Target, a DUF4376 domain-containing protein from Hyphomicrobiales (possibly one domain of it): MDYQRILLSGPTIDGEPGLPAALVGLSDDSLADLAASVDPCPADYDGVGYWLIQEADQTPAGKVVVGSRVELVGGQPKWIEDLEDAPPPSEADVDAERDRRISAGFSFAGVIYQSRPGDRENIMGAGTAALGAMMQGALPGNLRWHGGDTDFAWIAADNSLNPMDAQTVYAFGLAAMAHKTAHIFAARAIKDANPVPADFADNIYWP

Starting design, a 72-residue minibinder: MAGLDFTDEQEERIEKFLKKYIRENPDYFTTKIEKDPEELLQELQKQFPDYGITKNISKIILFEVIMSNDDI

Here is the predicted structure of the unmutated complex.
């Protein structure tokens, strides 16, 4: 809770909002009693008083707060918001939403897989290795195509193990690629709308 | 391009071309590439006739360009 120091002769606002030195060290109960006072807080020292500052009105739709100040409204200090028209979303805002949606994961064969930047690096590497294994004759059903001593599997978003042969890893990589590409194009279309729609994060704009 | 035998200059040229081609052909890369991968191969071979781009090399190139870039 912020208090406003007021010169009682005006009355006029004096100084910045906060907890005035005159009120420092008071208990929560004492501060609550002062805040329950109807008109000026009775901590009068040499022609000054301290008022609890009233909350600002709700910010209107389509406006943004660019500053605030305290004014006397009906003899009470109140937060007044300095408002401007909300700017349209930026292209950077669209890029961040694109990246969030790409990273949220994608479906492959009815299972959700993670697609964070590190996952995409791993998918690219595995897809490339799977192509190499197929060129060397790896057949469908071969779960050891990677040359290891355990079956190759991918861990899904739900932590399930999903065994994959080389052909499946390649198809999985294509699905990850299509997921990323679809979101890149959706973001491009949003940025090209000029201005960027205020509701660009709504699912209707995205795959 | 890991595992591919291109110079840094060749990789930069391939990446620049492919980013432009993907941007200009969104339907192909979202719906058709799985069914008609030969179209991309032909375009890469036309643009870079001396680079030795094979069908499997073109798949690796596409994979790396899309998966390594945050925007196309």
């Amino acid at each position: 809770m912020d208090y406003q120091r007021i010169l009682l002769s005006g009355p006029t606002i004096d100084g910045e909002p906060g907890l005035p030195a005159a009120l420092v060290g008071l208990s929560d109960d004492s501060l609550a009693d002062l805040a329950a006072s109807v008109d000026p807080c009775p901590a009068d020292y040499d022609g000054v008083g301290y008022w609890l500052i009233q909350e600002a009105d709700q910010t209107p739709a389509g406006k943004v707060v660019v500053g605030s100040r305290v004014e006397l409204v009906g003899g009470q200090p109140k937060w007044i918001e300095d408002l401007e028209d909300a700017p349209p979303p930026s292209e950077a805002d669209v890029d961040a939403e694109r990246d969030r949606r790409i990273s949220a994961g994608f479906s492959f064969a009815g299972v959700i897989y993670q697609s964070r930047p590190g996952d995409r690096e791993n998918i690219m590497g595995a897809g490339t290795a799977a192509l190499g294994a197929m060129m060397q004759g790896a057949l469908p059903g071969n779960l050891r195509w990677h040359g290891g001593d355990t079956d190759f599997a991918w861990i899904a978003a739900d932590n399930s193990l999903n065994p994959m042969d080389a052909q499946t890893v390649y198809a999985f990589g294509l699905a990850a690629m299509a997921h990323k590409t679809a979101h890149i194009f959706a973001a491009r279309a949003i940025k090209d709308a000029n201005p960027v729609p205020a509701d660009f994060a709504d699912n209707i704009y995205w795959p | 391009m890991a595992g591919l035998d291109f110079t840094d200059e060749q990789e930069e040229r391939i990446e620049k071309f492919l980013k432009k081609y993907i941007r200009e052909n969104p339907d192909y890369f979202t719906t058709k590439i799985e069914k008609d991968p030969e179209e991309l191969l032909q375009e890469l071979q036309k643009q870079f006739p001396d680079y030795g781009i094979t069908k499997n090399i073109s798949k690796i190139i596409l994979f790396e360009v899309i998966m390594s870039n945050d925007d196309i």

The site is helical. Target residues Met124, Leu131, Met177, Ile184 and Phe185 offer hydrophobic surface, while Arg98, Lys180, Arg188 and Lys191 supply positive charge. The binder lays its fourth helix against the Met124 and Met177 region, reaches Phe185 with its first two helices, and extends its acidic tail toward the basic residues. All structures and binding effects described here come from computation, not from experiment.

Each round changes the reference, meaning the best design so far. Residues cited with numbers up to 72 are the binder's, and higher numbers are the target's.

## Round 1

With p.Glu34Gly and p.Gln45Arg, the modelled interface improves. Loop residue Glu34 rests against target Leu174, which glycine only grazes, but neighbouring Ile33 gains contact with Met177. Position 45, in helix 3, makes no lasting contact in either form. A more flexible loop may let Ile33 settle, although the two changes cannot be separated. Both are carried forward.

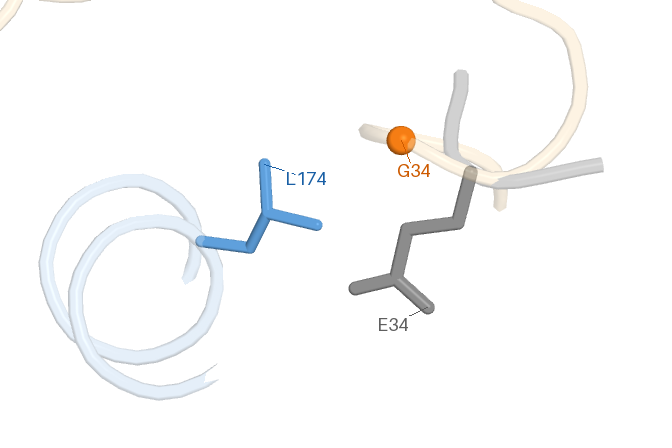
The p.Glu34Gly change beside target Leu174, with the old side chain in gray, the new in orange and the target in blue. These views use one predicted model apiece and draw its polar contacts as dashes; the discussion ignores those that don't recur across predictions.

## Round 2

The change p.Asn56Asp is expected to reduce affinity and is dropped. Both side chains lie against target Met135 from helix 4, so the contacts do not explain the loss. A charge may be less welcome than a neutral amide beside this nonpolar surface.

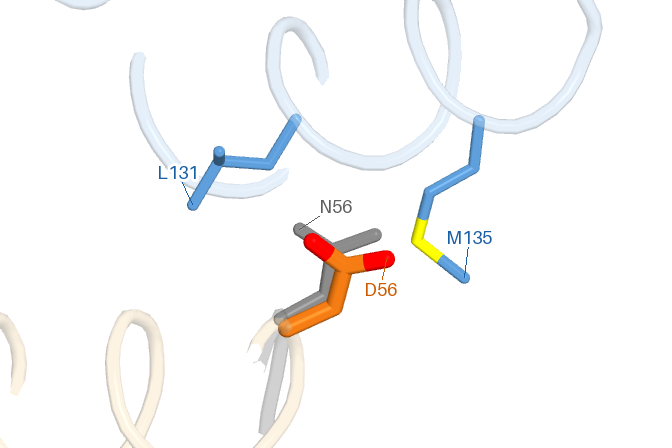
The p.Asn56Asp change with target Leu131 and Met135.

## Round 3

Together, p.Arg23Asp and p.Pro26Leu are predicted to destabilize the complex greatly. In the reference, which stays, Arg23 touches target Arg188 despite their like charges, and Pro26 sits against Phe185. Aspartate might seem a better partner for Arg188, but the variant cannot be placed reliably, so the cause is unresolved.

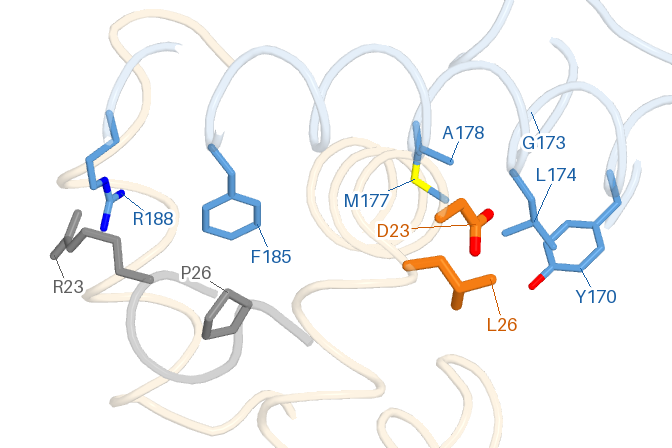
The p.Arg23Asp and p.Pro26Leu changes overlaid on the reference pose, with target residues including Phe185 and Arg188.

## Round 4

Pairing p.Arg23Asp with p.Phe63His gives a much poorer predicted binder, with no dependable binding geometry. Phe63, in helix 4, covers target Gly127, Leu131, Tyr170, Gly173 and Met177. The glycines leave room for a hydrophobic side chain, and polar histidine may suit that space badly, though Asp23 could also be responsible. Neither is kept.

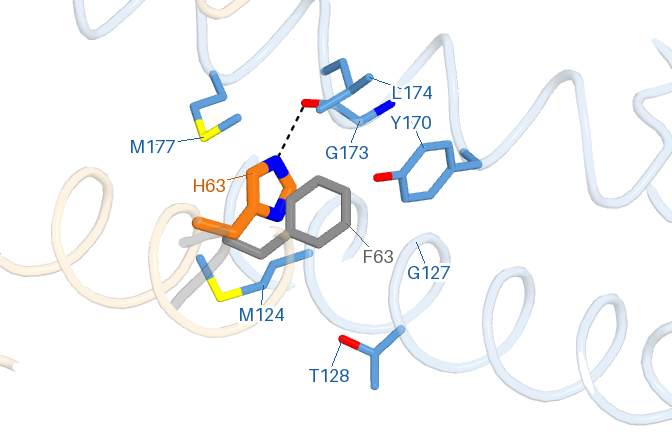
The p.Phe63His change among target Gly127, Tyr170, Gly173 and Met177.

## Round 5

With p.Ile72Ala alone, the modelled interface deteriorates sharply, and the reference stands. The terminal Ile72 leans on target Ile184 while its backbone hydrogen-bonds to Arg188. The variant's placement is uncertain, but the result suggests that a substantial side chain here helps anchor the tail.

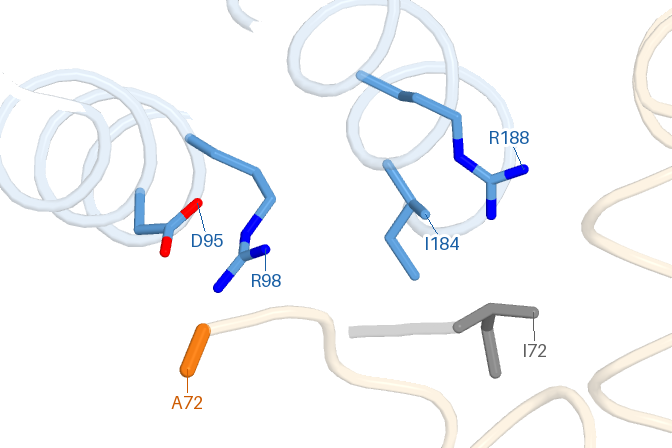
The p.Ile72Ala change overlaid on the reference pose, near target Arg98, Ile184 and Arg188.

## Round 6

The p.Met67Ile variant is a poorer predicted binder and is set aside. From helix 4, Met67 reaches target Arg120, Ile123, Met124, Ala176 and Met177. Isoleucine keeps the backbone hydrogen bond to Lys180 and adds Glu121, but loses Ile123, Ala176 and Met177. Elsewhere, binder Phe63 trades Leu131 for Met124, and an Asp70–Lys180 salt bridge appears as Asp71–Arg98 disappears. Branching close to the backbone may fit awkwardly and shift the helix.

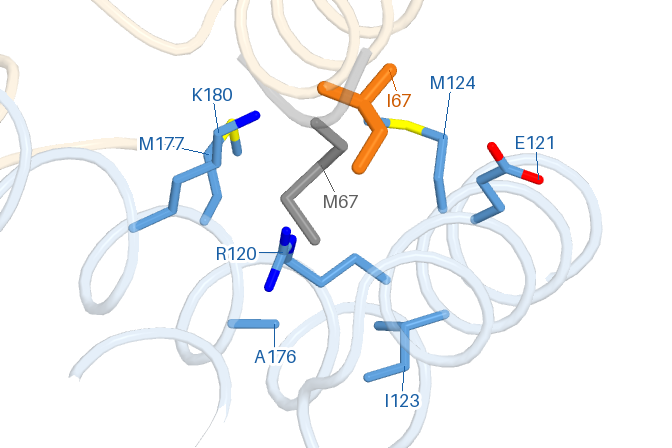
The p.Met67Ile change with target Arg120, Glu121, Met124, Met177 and Lys180.

## Round 7

The changes p.Glu64Asp and p.Ile66Ser are expected to reduce affinity substantially, and neither is retained. In helix 4, Glu64 lies on target Met124, while Ile66 contacts Met177 and bonds through its backbone to Lys180. Shorter side chains could leave both methionines less covered, but there is no trustworthy model of the variant to confirm this.

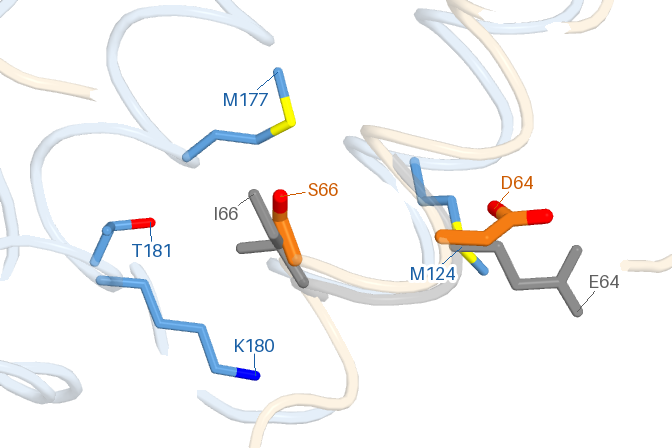
The p.Ile66Ser and p.Glu64Asp changes overlaid on the reference pose, with target Met124, Met177, Lys180 and Thr181.

## Round 8

Combining p.Ile33Asp and p.Ser68Glu is predicted to destabilize the complex, so the reference remains. Aspartate gives up the loop's hold on target Met177 and Ala178. Glu68 settles against Met124, which serine only brushes, while binder Met67 loses Ile123. The lost hydrophobic loop contact is a plausible cause, though it is not tested alone.

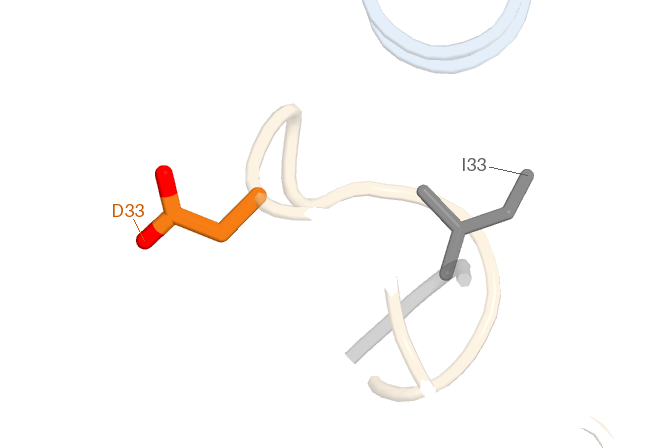
The p.Ile33Asp change with the old binder overlaid on the new pose and no target residue close enough to draw.

## Round 9

With p.Phe63Gln and p.Asp70Tyr, the modelled interface deteriorates, and both are dropped. Gln63 hydrogen-bonds to target Thr128 but no longer reaches Leu131, Tyr170 or Gly173. In the tail, position 70 exchanges a backbone bond to Arg98 for contact with Ile184, Ile72 gains packing against Phe185 and Arg188, and Asn69 loses its bond to Lys180. The new contacts apparently do not repay the losses.

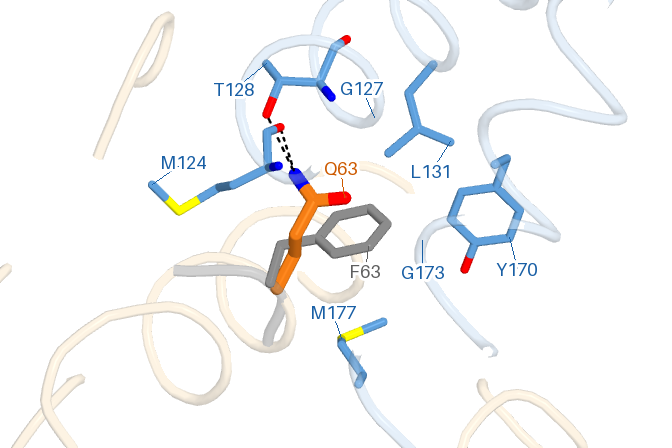
The p.Phe63Gln change with target Gly127, Thr128, Leu131, Tyr170 and Met177.

## Round 10

A design carrying p.Ile60Gly and p.Phe63Val is a far poorer predicted binder and is discarded. Ile60 normally meets target Thr128, a helical turn from Phe63. No reliable pose emerges. Both changes remove hydrophobic bulk, and glycine may also loosen helix 4.

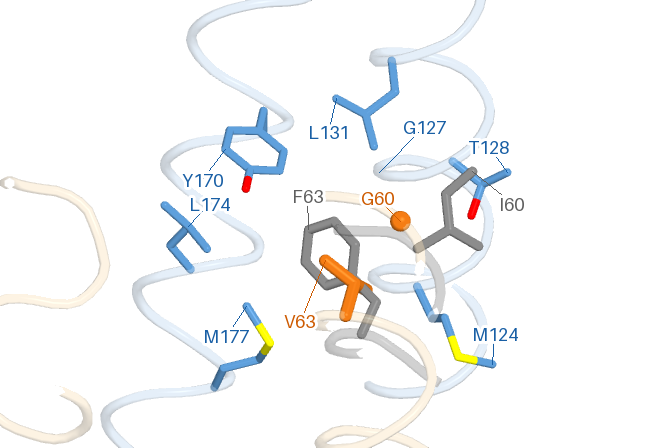
The p.Phe63Val and p.Ile60Gly changes near target Gly127, Thr128, Leu131 and Met177.

## Round 11

The set p.Arg23Val, p.Phe29Leu, p.Lys59Val and p.Ser68Asp is expected to reduce affinity markedly and is not adopted. Val23 loses contact with target Arg188, and Leu29 loses a light touch on Thr181 and Phe185. Positions 59 and 68 keep their partners. However, binder Ile33 comes off Met177, and Phe63 off Leu131 and Tyr170, suggesting a wider loosening that cannot be traced to one change.

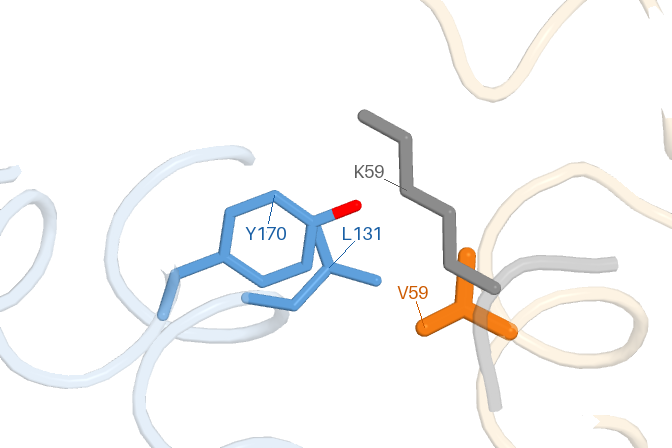
The p.Lys59Val change beside target Leu131 and Tyr170.

## Round 12

Introducing p.Pro26Arg, p.Lys59Trp, p.Asn69Trp and p.Asp71Tyr is predicted to destabilize the complex severely, leaving the reference in place. Positions 26 and 69 keep their contacts, and Trp59 spreads onto target Leu174 and Met177. Tyr71, however, forfeits salt bridges to Arg98 and Lys191, while binder Asn56 loses Met135 and Phe63 loses Gly127. Added aromatic bulk seems not to compensate, and the missing tail charge may contribute.

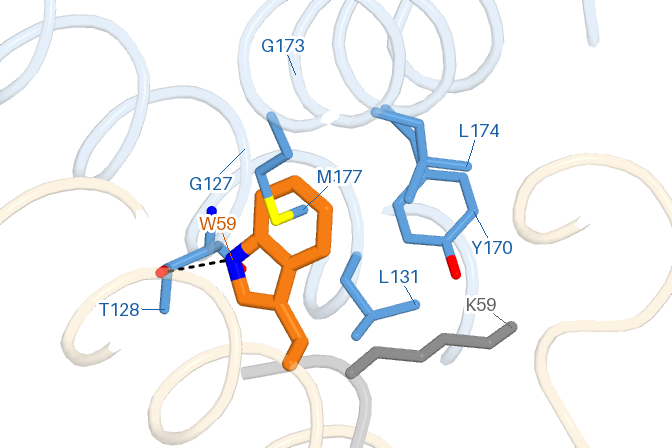
The p.Lys59Trp change with target Leu131, Tyr170, Leu174 and Met177.

## Round 13

After p.Phe63Met and p.Ile72Glu, the modelled interface deteriorates greatly, and the pair is rejected. The variant cannot be positioned with confidence. Glutamate would be a poor partner for target Ile184, consistent with the alanine result at position 72, but replacing the ring at 63 with a flexible chain may also matter.

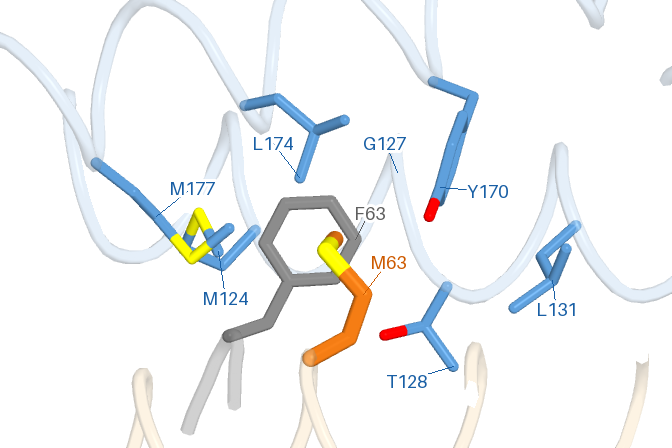
The p.Phe63Met change among target Met124, Gly127, Leu131, Tyr170 and Met177.

## Round 14

The change p.Met67Gly leaves predicted affinity about the same, and the reference keeps methionine. Glycine loses all the side-chain packing but preserves the backbone bond to target Lys180. Binder Phe29 gains Met177, Ala178 and Thr181, while Thr30, Ile33 and Ile60 lose contacts. Methionine's bulk thus appears dispensable, perhaps because the binder readjusts, and the isoleucine result more likely reflects shape.

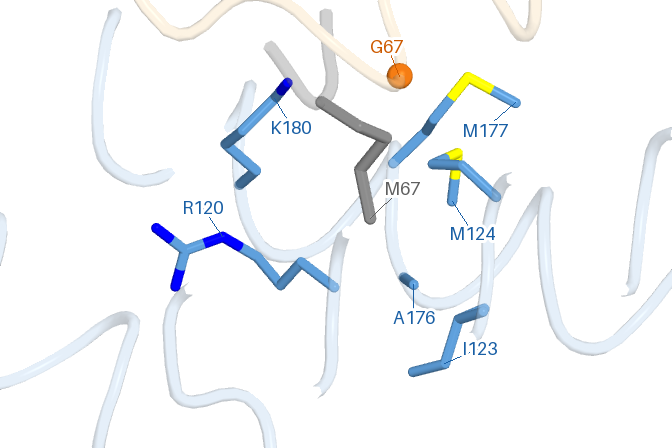
The p.Met67Gly change with target Arg120, Ile123, Met124, Ala176, Met177 and Lys180.

## Round 15

The change p.Ser68Lys is expected to enhance affinity greatly and enters the reference. Like serine, this helix 4 lysine only skims target Lys180, so its own contacts do not explain the gain. Elsewhere, binder Ile33 picks up Leu174, and Asn56 hydrogen-bonds to the backbone of Leu131. Lysine favors helices more than serine does, which could help indirectly.

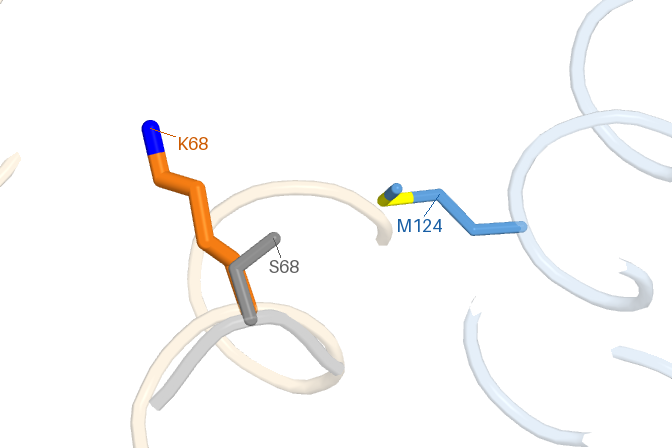
The p.Ser68Lys change near target Met124.

## Round 16

With p.Pro37Asp, p.Phe63Leu, p.Lys68Glu and p.Ile72Phe, the design is a better predicted binder, and all four are kept. Asp37, in helix 3, just reaches target Tyr170. Leu63 holds Met124, Gly127 and Met177 but releases Leu131, Tyr170 and Gly173. Glu68 rests on Met124, and Phe72 preserves the Ile184 contact and backbone bond to Arg188. Binder Asp70 gains a salt bridge to Lys180, while Asn56 swaps its hydrogen bond to Leu131 for packing. No single change can be credited, but position 68 evidently need not be positive.

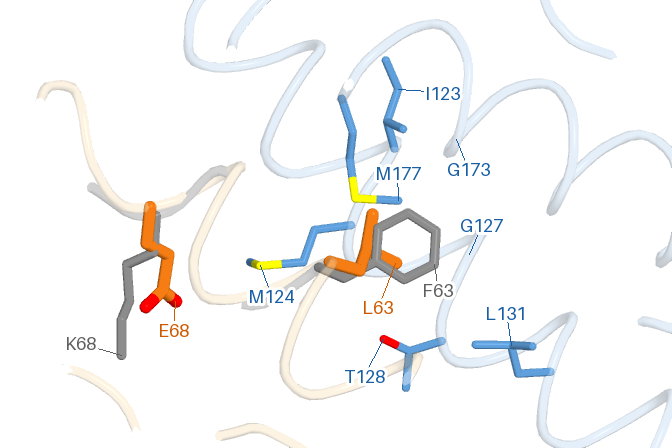
The p.Phe63Leu and p.Lys68Glu changes with target Met124, Gly127, Leu131 and Met177.

## The resulting design

The round 16 design is the best overall, a far better predicted binder than the start, with a confidently modelled interface. It carries p.Glu34Gly, p.Pro37Asp, p.Gln45Arg, p.Phe63Leu, p.Ser68Glu and p.Ile72Phe.

Its sequence: MAGLDFTDEQEERIEKFLKKYIRENPDYFTTKIGKDDEELLQELRKQFPDYGITKNISKIILLEVIMENDDF

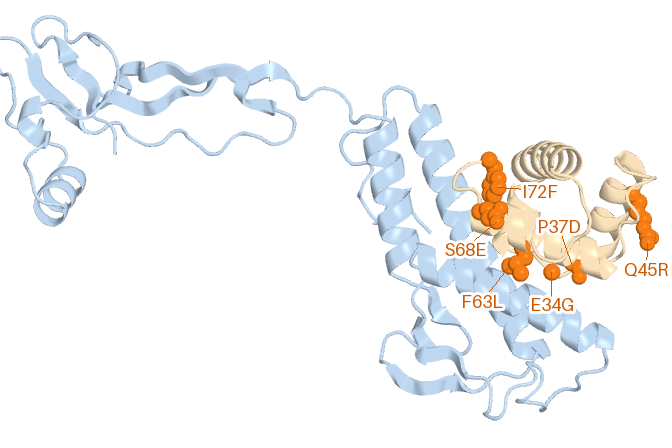
The whole complex, with the target in pale blue, the binder in pale orange and side chains that differ from the start as orange spheres.

The predictions favor a hydrophobic face on helix 4, with Ile60, Leu62, Ile66 and leucine or phenylalanine at 63 covering the target around Gly127, Thr128 and Met177. Ile33 extends that face, while Ile22, Pro26 and Thr30 surround target Phe185. They also favor neutral asparagine over aspartate at 56 and a long, helix-friendly residue at 68. Position 67 tolerates methionine or glycine better than isoleucine.

In the tail, the favored designs keep backbone bonds to target Lys180, aspartates at 70 and 71 for the basic residues, and a large hydrophobic residue at 72 against Ile184. The predictions argue most directly against shrinking position 72. From combined changes only, they also disfavor polar residues at 33, 63 or 66, small ones at 60 and 63, and replacing Arg23, Pro26 or the tail's aspartates.